Substitutions in an antibody Fv against a bacterial DUF5069 protein

A helix-borne tryptophan, with leucines nearby, is the most distinctive residue of this site on a bacterial DUF5069 domain-containing protein. The binder is an antibody Fv, numbered sequentially along each chain. Residues marked heavy or light belong to the binder, and their contact partners belong to the target. All structures and outcomes here are computed, so every effect on binding is a prediction.

Target sequence, possibly one domain of the protein: MDLTQSFPRSPKNKLSGLVMVPRMLDKARAYNANTLGEYIFPCPLDKIILEYMETDDEKIIRLVQKLGDKEIGLWIDKQCSNRSQIEKDRINNKILERKPDTQESLDYFTKIRDQIDPTHTDIVTWVDLLDLDENRIPPKTQQ

Starting Fv: VH: DVQLQESGPSLVKPSQTLSLTCSVTGDAKPFSYWSWIRKFPGNRLEYMGYVDFMGDPEYNPSLKSRISITRDTSKNQYYLDLNSVTTEDTATYYCANGVLKYWGQGTLVTVSA VL: DIVLTQSPATLSVTPGNSVSLSCRASQSVQTSLHWYQQKSHESPRLLIKAASTRVSGIPSRFSGSGSGTDFTLSINSVETEDFGMYFCQQNRRSPPTFGGGTKLEIK

Backbone model:
Amino acid sequence: MDLTQSFPRSPKNKLSGLVMVPRMLDKARAYNANTLGEYIFPCPLDKIILEYMETDDEKIIRLVQKLGDKEIGLWIDKQCSNRSQIEKDRINNKILERKPDTQESLDYFTKIRDQIDPTHTDIVTWVDLLDLDENRIPPKTQQ
Amino acid sequence: DVQLQESGPSLVKPSQTLSLTCSVTGDAKPFSYWSWIRKFPGNRLEYMGYVDFMGDPEYNPSLKSRISITRDTSKNQYYLDLNSVTTEDTATYYCANGVLKYWGQGTLVTVSA
Amino acid sequence: DIVLTQSPATLSVTPGNSVSLSCRASQSVQTSLHWYQQKSHESPRLLIKAASTRVSGIPSRFSGSGSGTDFTLSINSVETEDFGMYFCQQNRRSPPTFGGGTKLEIK
Repeated sequence: MDLTQSFPRSPKNKLSGLVMVPRMLDKARAYNANTLGEYIFPCPLDKIILEYMETDDEKIIRLVQKLGDKEIGLWIDKQCSNRSQIEKDRINNKILERKPDTQESLDYFTKIRDQIDPTHTDIVTWVDLLDLDENRIPPKTQQ
Repeated sequence: DVQLQESGPSLVKPSQTLSLTCSVTGDAKPFSYWSWIRKFPGNRLEYMGYVDFMGDPEYNPSLKSRISITRDTSKNQYYLDLNSVTTEDTATYYCANGVLKYWGQGTLVTVSA
Repeated sequence: DIVLTQSPATLSVTPGNSVSLSCRASQSVQTSLHWYQQKSHESPRLLIKAASTRVSGIPSRFSGSGSGTDFTLSINSVETEDFGMYFCQQNRRSPPTFGGGTKLEIK
């Protein structure tokens, strides 16, 4: 995976019922290949998921060297076998619903959003801003 | 390209809070991360932590109880606060971008009674 | 934390000669090992990233090699502007760590 030439998958994509995991695996693969560019692995959002799975970045790095997403999903299922879907949904919502929570963060968020596409004033979460930046959200005039 | 410049006091008394500012100019990419690093007498470098584009910090565990990294993106400034300093915190302090390619010039802070 | 041990601590060389600087990691960092130069009263300057990739604008007399735990920075035909401190840095595992440095000085 060469993240100097392409985008990782959306933070909204799920593996084993958890958001961020496909994106995290893309970054871990790029980390192993020294093609991470200016992405950060593990970033604070990755750490939320890693903490929930009771694992760390080193385990993920080793898993992606040997396994594809399907096999890692089976590992995650075992790792989280004592966790309910309600618990997974709580963690997913913590990530998916995260918004700027200060005026400073809101001003920065708005500046970046408007530099990318000022027609998308409906975008209010950090994960949606990433999707906008990574060309996953079409112009608003088609919505 | 970006340019970084540290500013703040050069002398701090023990038990006080060391507060530094990193001012960033030039074309920073969106979603940038900004780091603080210090160099002790004797040339030992220590990575202190960063603040990401959401305003979330990450800290070196050795400093976690004493360090705060914050920002004001309207001023394009990034701040380091280090609480309860001792003479062992005497160092040259640098800010840098997240991948540690662009560095400020550094500012020497002496902790002395 | 991953400890990076640089050797020698000081390396005296006559300009025109070639040198090699060593960095050893306490555990594998794969190729996530970077080399910096710092001259007196200057900030660190990134020379080599990912063990062997020379950064744009760095003279070709600088080269890096190694993977895992053993890394080398080589300077062919040292020039007077090359004297100063050299640091290795790993970012394979959090927190990032630096080596203790090698001082390159005129013989």

At the start, heavy CDR-H1 and CDR-H2 lie against a hydrophobic patch that includes target Ile112, Trp126, Leu129 and Leu130. The light chain meets target Tyr31, Asn32, Asn34 and Glu58. The starting Fv is the first running best.

1. If heavy S32G/F53V goes ahead, the running best is predicted to remain the better binder. Heavy Ser32 only grazes target Tyr108, while heavy Phe53 rests on Trp126 and Leu130. The mutant has no reliable pose, so its contacts are unknown. Valine may be too short to replace the ring, but glycine could also loosen CDR-H1.

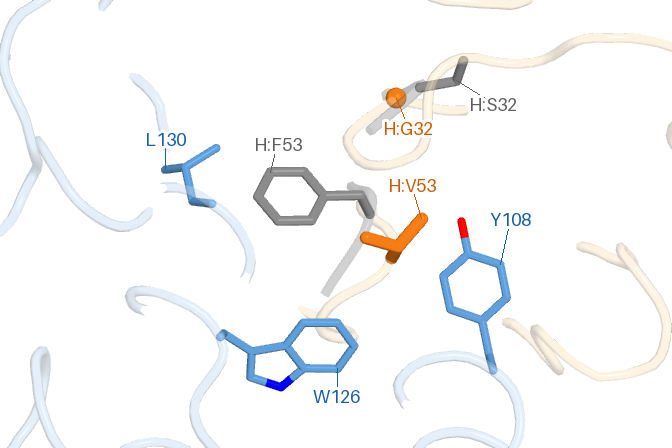
Heavy S32G/F53V with target Tyr108, Trp126 and Leu130, with old side chains in gray, new ones in orange and target residues in blue. Each close-up shows one of several predicted models, with close polar atoms joined by dashes; some don't hold up in repeat predictions, and the text doesn't count them.

2. The heavy Y50I/M54L variant is predicted to bind far worse. In CDR-H2, heavy Tyr50 brushes target Ile40 and Pro42 through Pro44, and heavy Met54 packs against Leu45 and Trp126. Branched leucine may fit less well than flexible methionine, but with two substitutions and no dependable pose, the cause stays open.

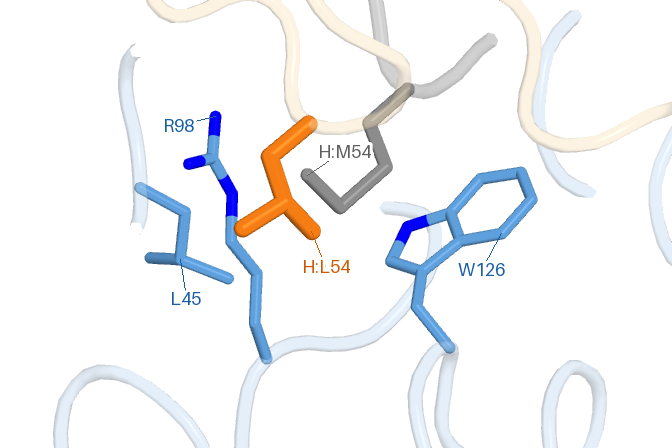
Heavy M54L with target Leu45, Arg98 and Trp126.

3. I'd call heavy S32R/light R93F a predicted loser for binding. Light Arg93, in CDR-L3, forms a salt bridge with target Glu58 that phenylalanine cannot make. Arginine at heavy 32 also adds bulk where serine just reaches Tyr108. Either could contribute, and the model cannot place the mutant with confidence.

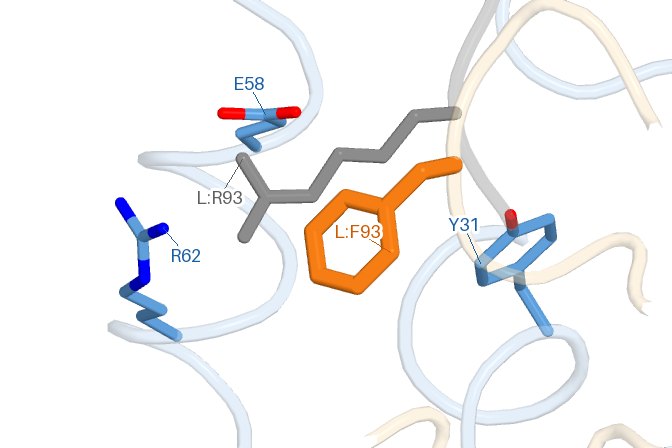
Light R93F with target Tyr31, Glu58 and Arg62.

4. For heavy M54E/light R93K, the predicted binding is far looser than that of the running best. Glutamate puts a charge where heavy Met54 meets hydrophobic Leu45 and Trp126. Lysine keeps the positive charge at light 93 but lacks arginine's reach and flat guanidinium group. No trustworthy pose emerges to separate these effects.

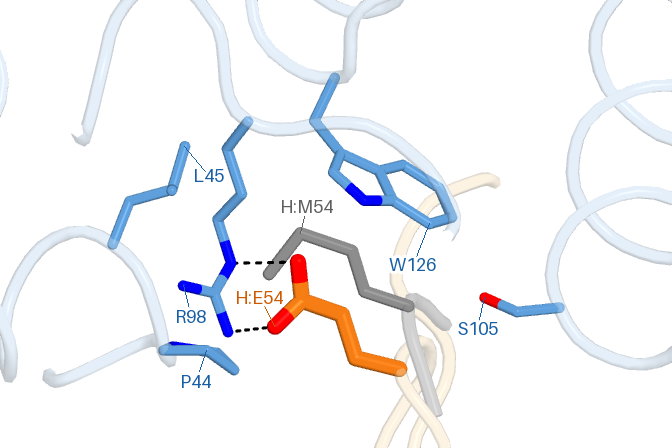
Heavy M54E with target Pro44, Leu45, Arg98, Ser105 and Trp126.

5. With light R93N in place, the target is predicted to be engaged worse than by the running best. The packing and salt bridge with target Glu58 give way to glancing contact with Tyr31 and Glu58, although heavy Met54 picks up Arg98. This substitution stands alone, and it suggests that arginine's length and charge matter opposite Glu58.

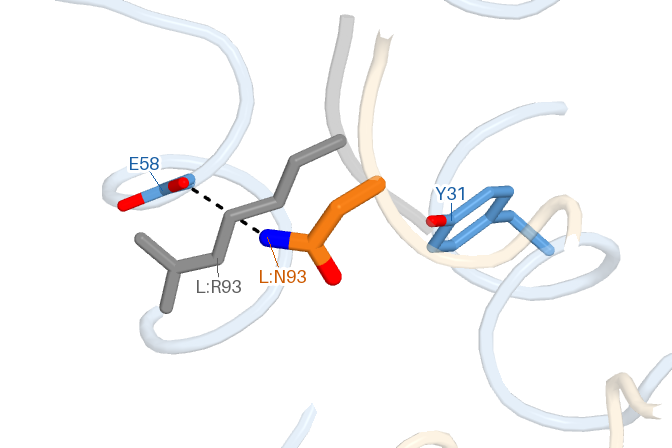
Light R93N with target Tyr31 and Glu58.

6. The way I see it, light R92M/R93H is a large predicted loss for binding. Light Arg92 lies against target Tyr31, hydrogen-bonds to it through the backbone, and also hydrogen-bonds to Asn32. Methionine is a poor hydrogen-bonding substitute, and short, mostly neutral histidine is unlikely to preserve the neighboring Glu58 salt bridge. The pose is uncertain, so both explanations are inferences.

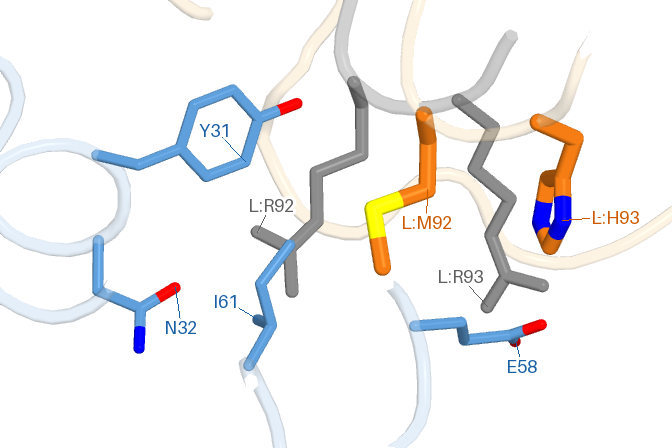
Light R92M/R93H with target Tyr31, Asn32, Glu58 and Ile61.

7. If heavy D52H/light N91D goes ahead, the running best is predicted to be outperformed. Heavy Asp52 hardly reaches target Pro44, whereas histidine packs against it, plausibly because a flat ring suits proline's nonpolar surface. Light 91 loses its backbone hydrogen bond to Tyr31 in this model. Heavy Phe53 trades Leu130 for Tyr108, and heavy Met54 gains Arg98. Credit cannot be divided, and the pair becomes the running best.

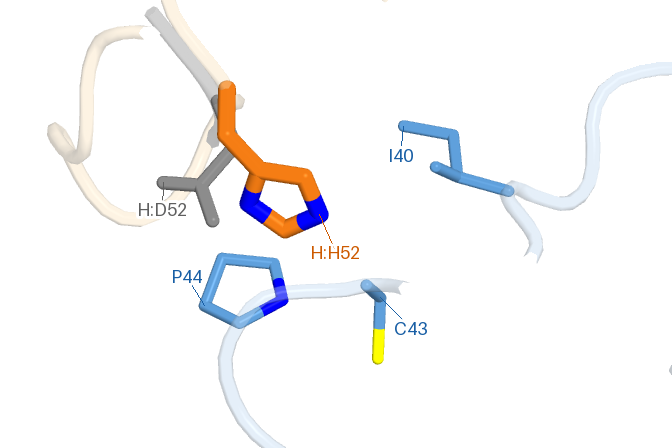
Heavy D52H with target Ile40, Cys43 and Pro44.

8. The heavy F53V variant is predicted to bind worse. Heavy Phe53 spans target Tyr108 and Trp126, but valine keeps only Tyr108. The pose shifts: heavy Phe31 leaves Ile112 and picks up Trp126, heavy Met54 exchanges Arg98 for Pro44, and heavy Asp56 loses Pro44. Position 53 seems to need enough length to reach the tryptophan.

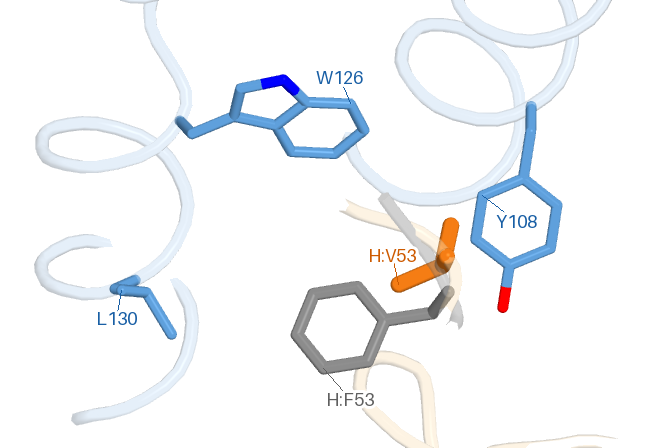
Heavy F53V with target Tyr108, Trp126 and Leu130.

9. I'd call heavy F31N/Y33S a heavy loser in predicted binding. Heavy Phe31 sits against target Ile112, Leu129, Leu130 and Asp133, with a backbone hydrogen bond to Tyr108, and heavy Tyr33 covers Ile40. Small polar residues replace both CDR-H1 rings, probably giving up hydrophobic burial, though the model settles on no credible arrangement to confirm it.

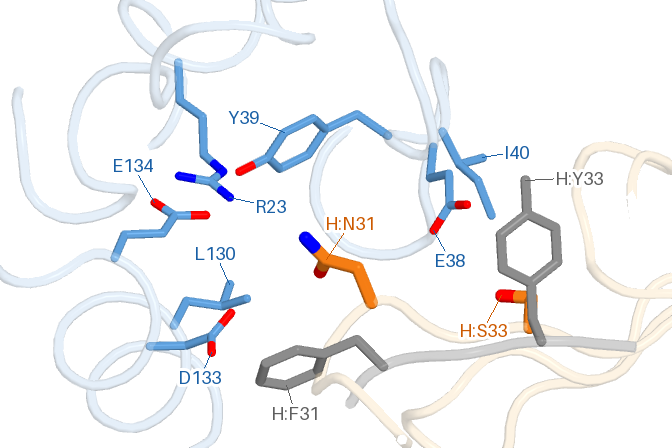
Heavy F31N/Y33S with target Arg23, Glu38, Tyr39, Ile40, Leu130, Asp133 and Glu134.

10. For heavy Y50R/F53I, the predicted binding is on par with the running best, which stays in place. Heavy 50 gives up packing on target Ile40 and brings a positive charge near Lys47. Isoleucine at heavy 53 retains Tyr108 and Trp126 and adds Ser105. The pose shifts, and heavy Met54 gains a backbone hydrogen bond to Arg98. Gains and losses may cancel, but the result suggests that reaching Trp126 does not require a ring.

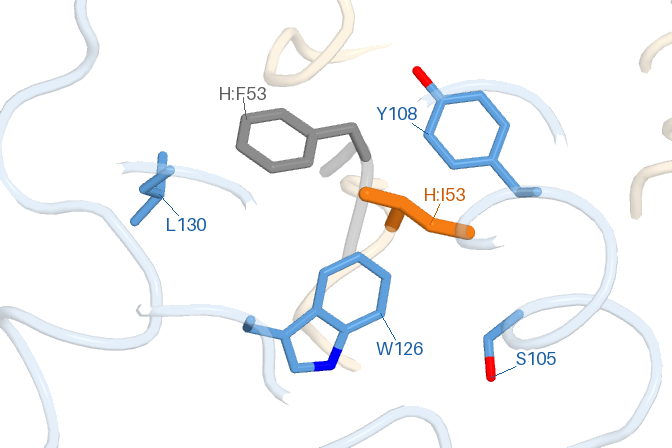
Heavy F53I with target Ser105, Tyr108, Trp126 and Leu130.

11. With heavy F53Y/V99K in place, the target is predicted to be engaged better, and this mutant becomes the running best. Tyrosine keeps the phenylalanine's contacts with target Tyr108 and Trp126. In CDR-H3, lysine packs against Glu38 as valine does, and adds hydrogen bonds to the backbone of Gly37 and Tyr39. A long amine-tipped side chain suits exposed loop carbonyls and is the likelier source of the gain, though it is not tested alone.

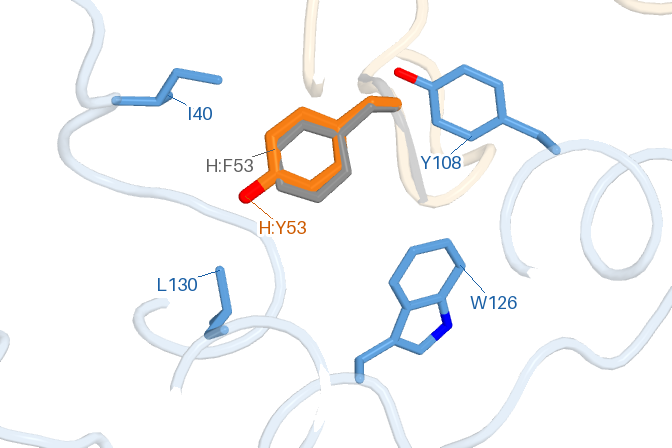
Heavy F53Y with target Ile40, Tyr108, Trp126 and Leu130.

12. The way I see it, heavy F31V/Y53F is a large predicted loss. Valine at heavy 31 retains only target Asp133, losing Ile112, Leu129, Leu130 and the backbone bond to Tyr108. Heavy Lys99 loses its bond to Gly37, while heavy Pro30 gains a backbone bond to Tyr108 and heavy Thr73 meets Lys111. Heavy 53 keeps its partners, so the underfilled hydrophobic patch is the probable cause.

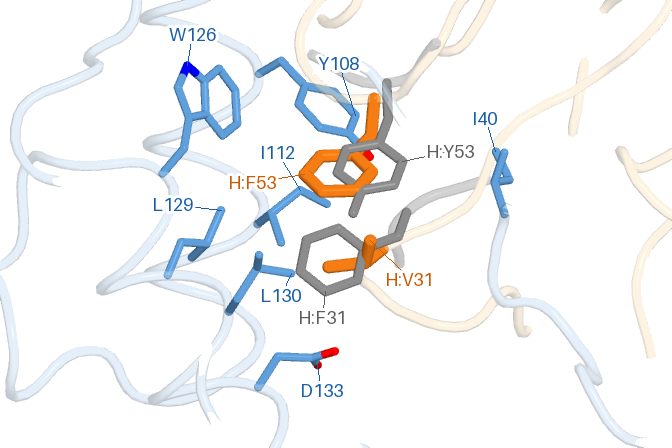
Heavy F31V/Y53F with target Ile40, Tyr108, Ile112, Trp126, Leu129, Leu130 and Asp133.

13. If heavy F31R/light S32G goes ahead, the running best is expected to remain the better binder. Arginine forms a salt bridge with target Asp133 and both packs against and hydrogen-bonds to Tyr39, but abandons Ile112, Leu129 and Leu130. Glycine in CDR-L1 removes light Ser32's hydrogen bond to Asn34, and light Arg93 loses its packing on Glu58. The new polar contacts apparently do not repay these combined losses.

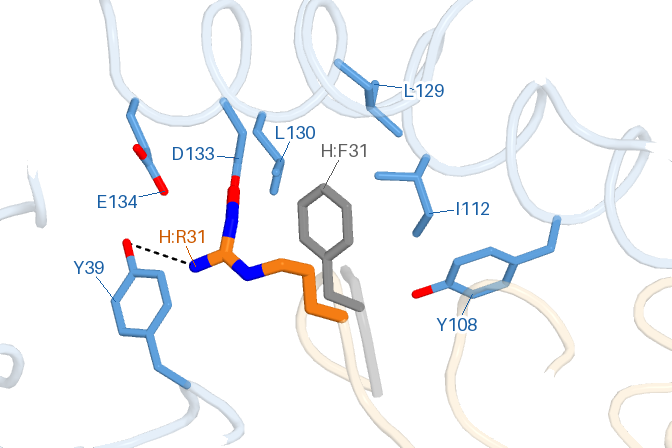
Heavy F31R with target Tyr39, Tyr108, Ile112, Leu129, Leu130, Asp133 and Glu134.

14. The light D91I variant is predicted to bind better and becomes the running best. Light Asp91, as now modeled, has a backbone hydrogen bond to target Tyr31, and isoleucine keeps it without adding anything. The contacts do not explain the gain. Removing a charge or steadying CDR-L3 might help.

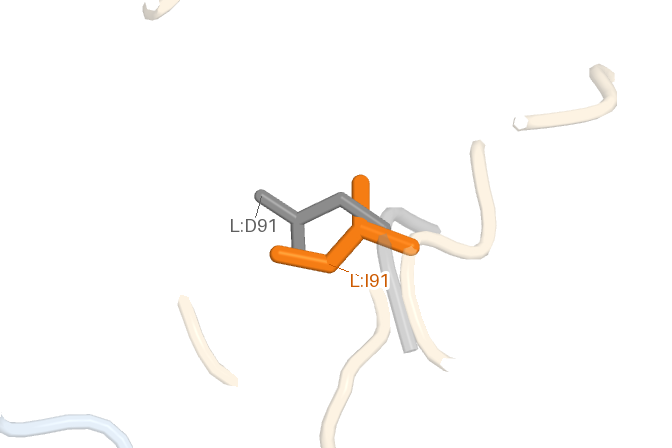
Light D91I, with no target residue close enough to be drawn.

15. I'd call heavy Y33E/light Q30L a predicted winner, and it is carried forward. Glutamate at heavy 33 packs against target Ile40 as tyrosine does, and leucine at light 30 skims Asn32 and Gln65 as glutamine does. Heavy Phe31 loses its backbone bond to Tyr108, and heavy His52 loses a contact with Ile40. These contacts offer no explanation for the improvement, and neither substitution can claim it alone.

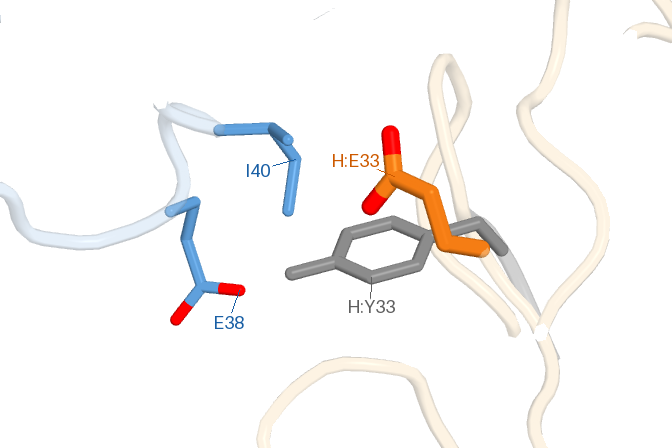
Heavy Y33E with target Glu38 and Ile40.

The overall best design carries heavy Y33E/D52H/F53Y/V99K and light Q30L/N91I relative to the start. It is predicted to bind far better than the starting Fv, with a confidently modeled interface.

Final Fv: VH: DVQLQESGPSLVKPSQTLSLTCSVTGDAKPFSEWSWIRKFPGNRLEYMGYVHYMGDPEYNPSLKSRISITRDTSKNQYYLDLNSVTTEDTATYYCANGKLKYWGQGTLVTVSA VL: DIVLTQSPATLSVTPGNSVSLSCRASQSVLTSLHWYQQKSHESPRLLIKAASTRVSGIPSRFSGSGSGTDFTLSINSVETEDFGMYFCQQIRRSPPTFGGGTKLEIK

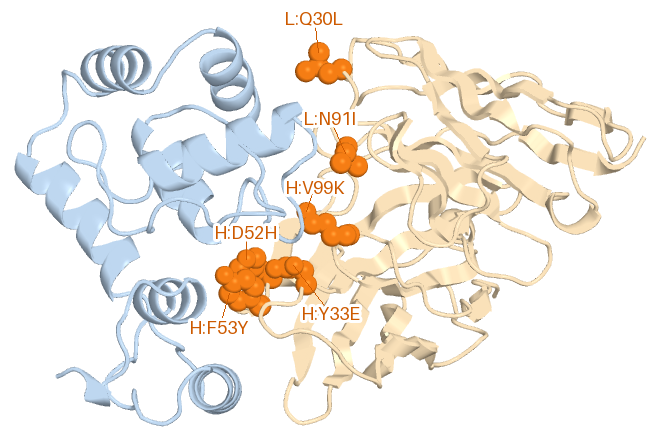
The whole final complex, with the target in pale blue, the binder in pale orange and side chains that differ from the start as orange spheres.

Against this target, the predictions favor a hydrophobic core with well-matched polar contacts around it. Heavy Phe31 covers target Ile112, Ile116, Leu129 and Leu130. Heavy 53 appears to need a side chain that reaches Trp126, such as tyrosine or phenylalanine, with heavy Met54 alongside on Leu45 and Trp126. Around this core, the favored designs place heavy His52 on Pro44, heavy Lys99 at the Gly37 and Tyr39 backbone, and light Arg92 and Arg93 at Tyr31, Asn32 and Glu58. Light 91 does better with isoleucine than aspartate, for unclear reasons. Salt bridges from heavy Asp56, Glu58 and Arg71 to target Arg98, Lys47 and Glu104, respectively, are present at both start and finish but are never tested.

The predictions argue against valine at heavy 53 and against giving up the Glu58 salt bridge at light 93. They also disfavor small or charged residues at heavy 31 and replacements for heavy Met54, although that evidence comes only from paired substitutions.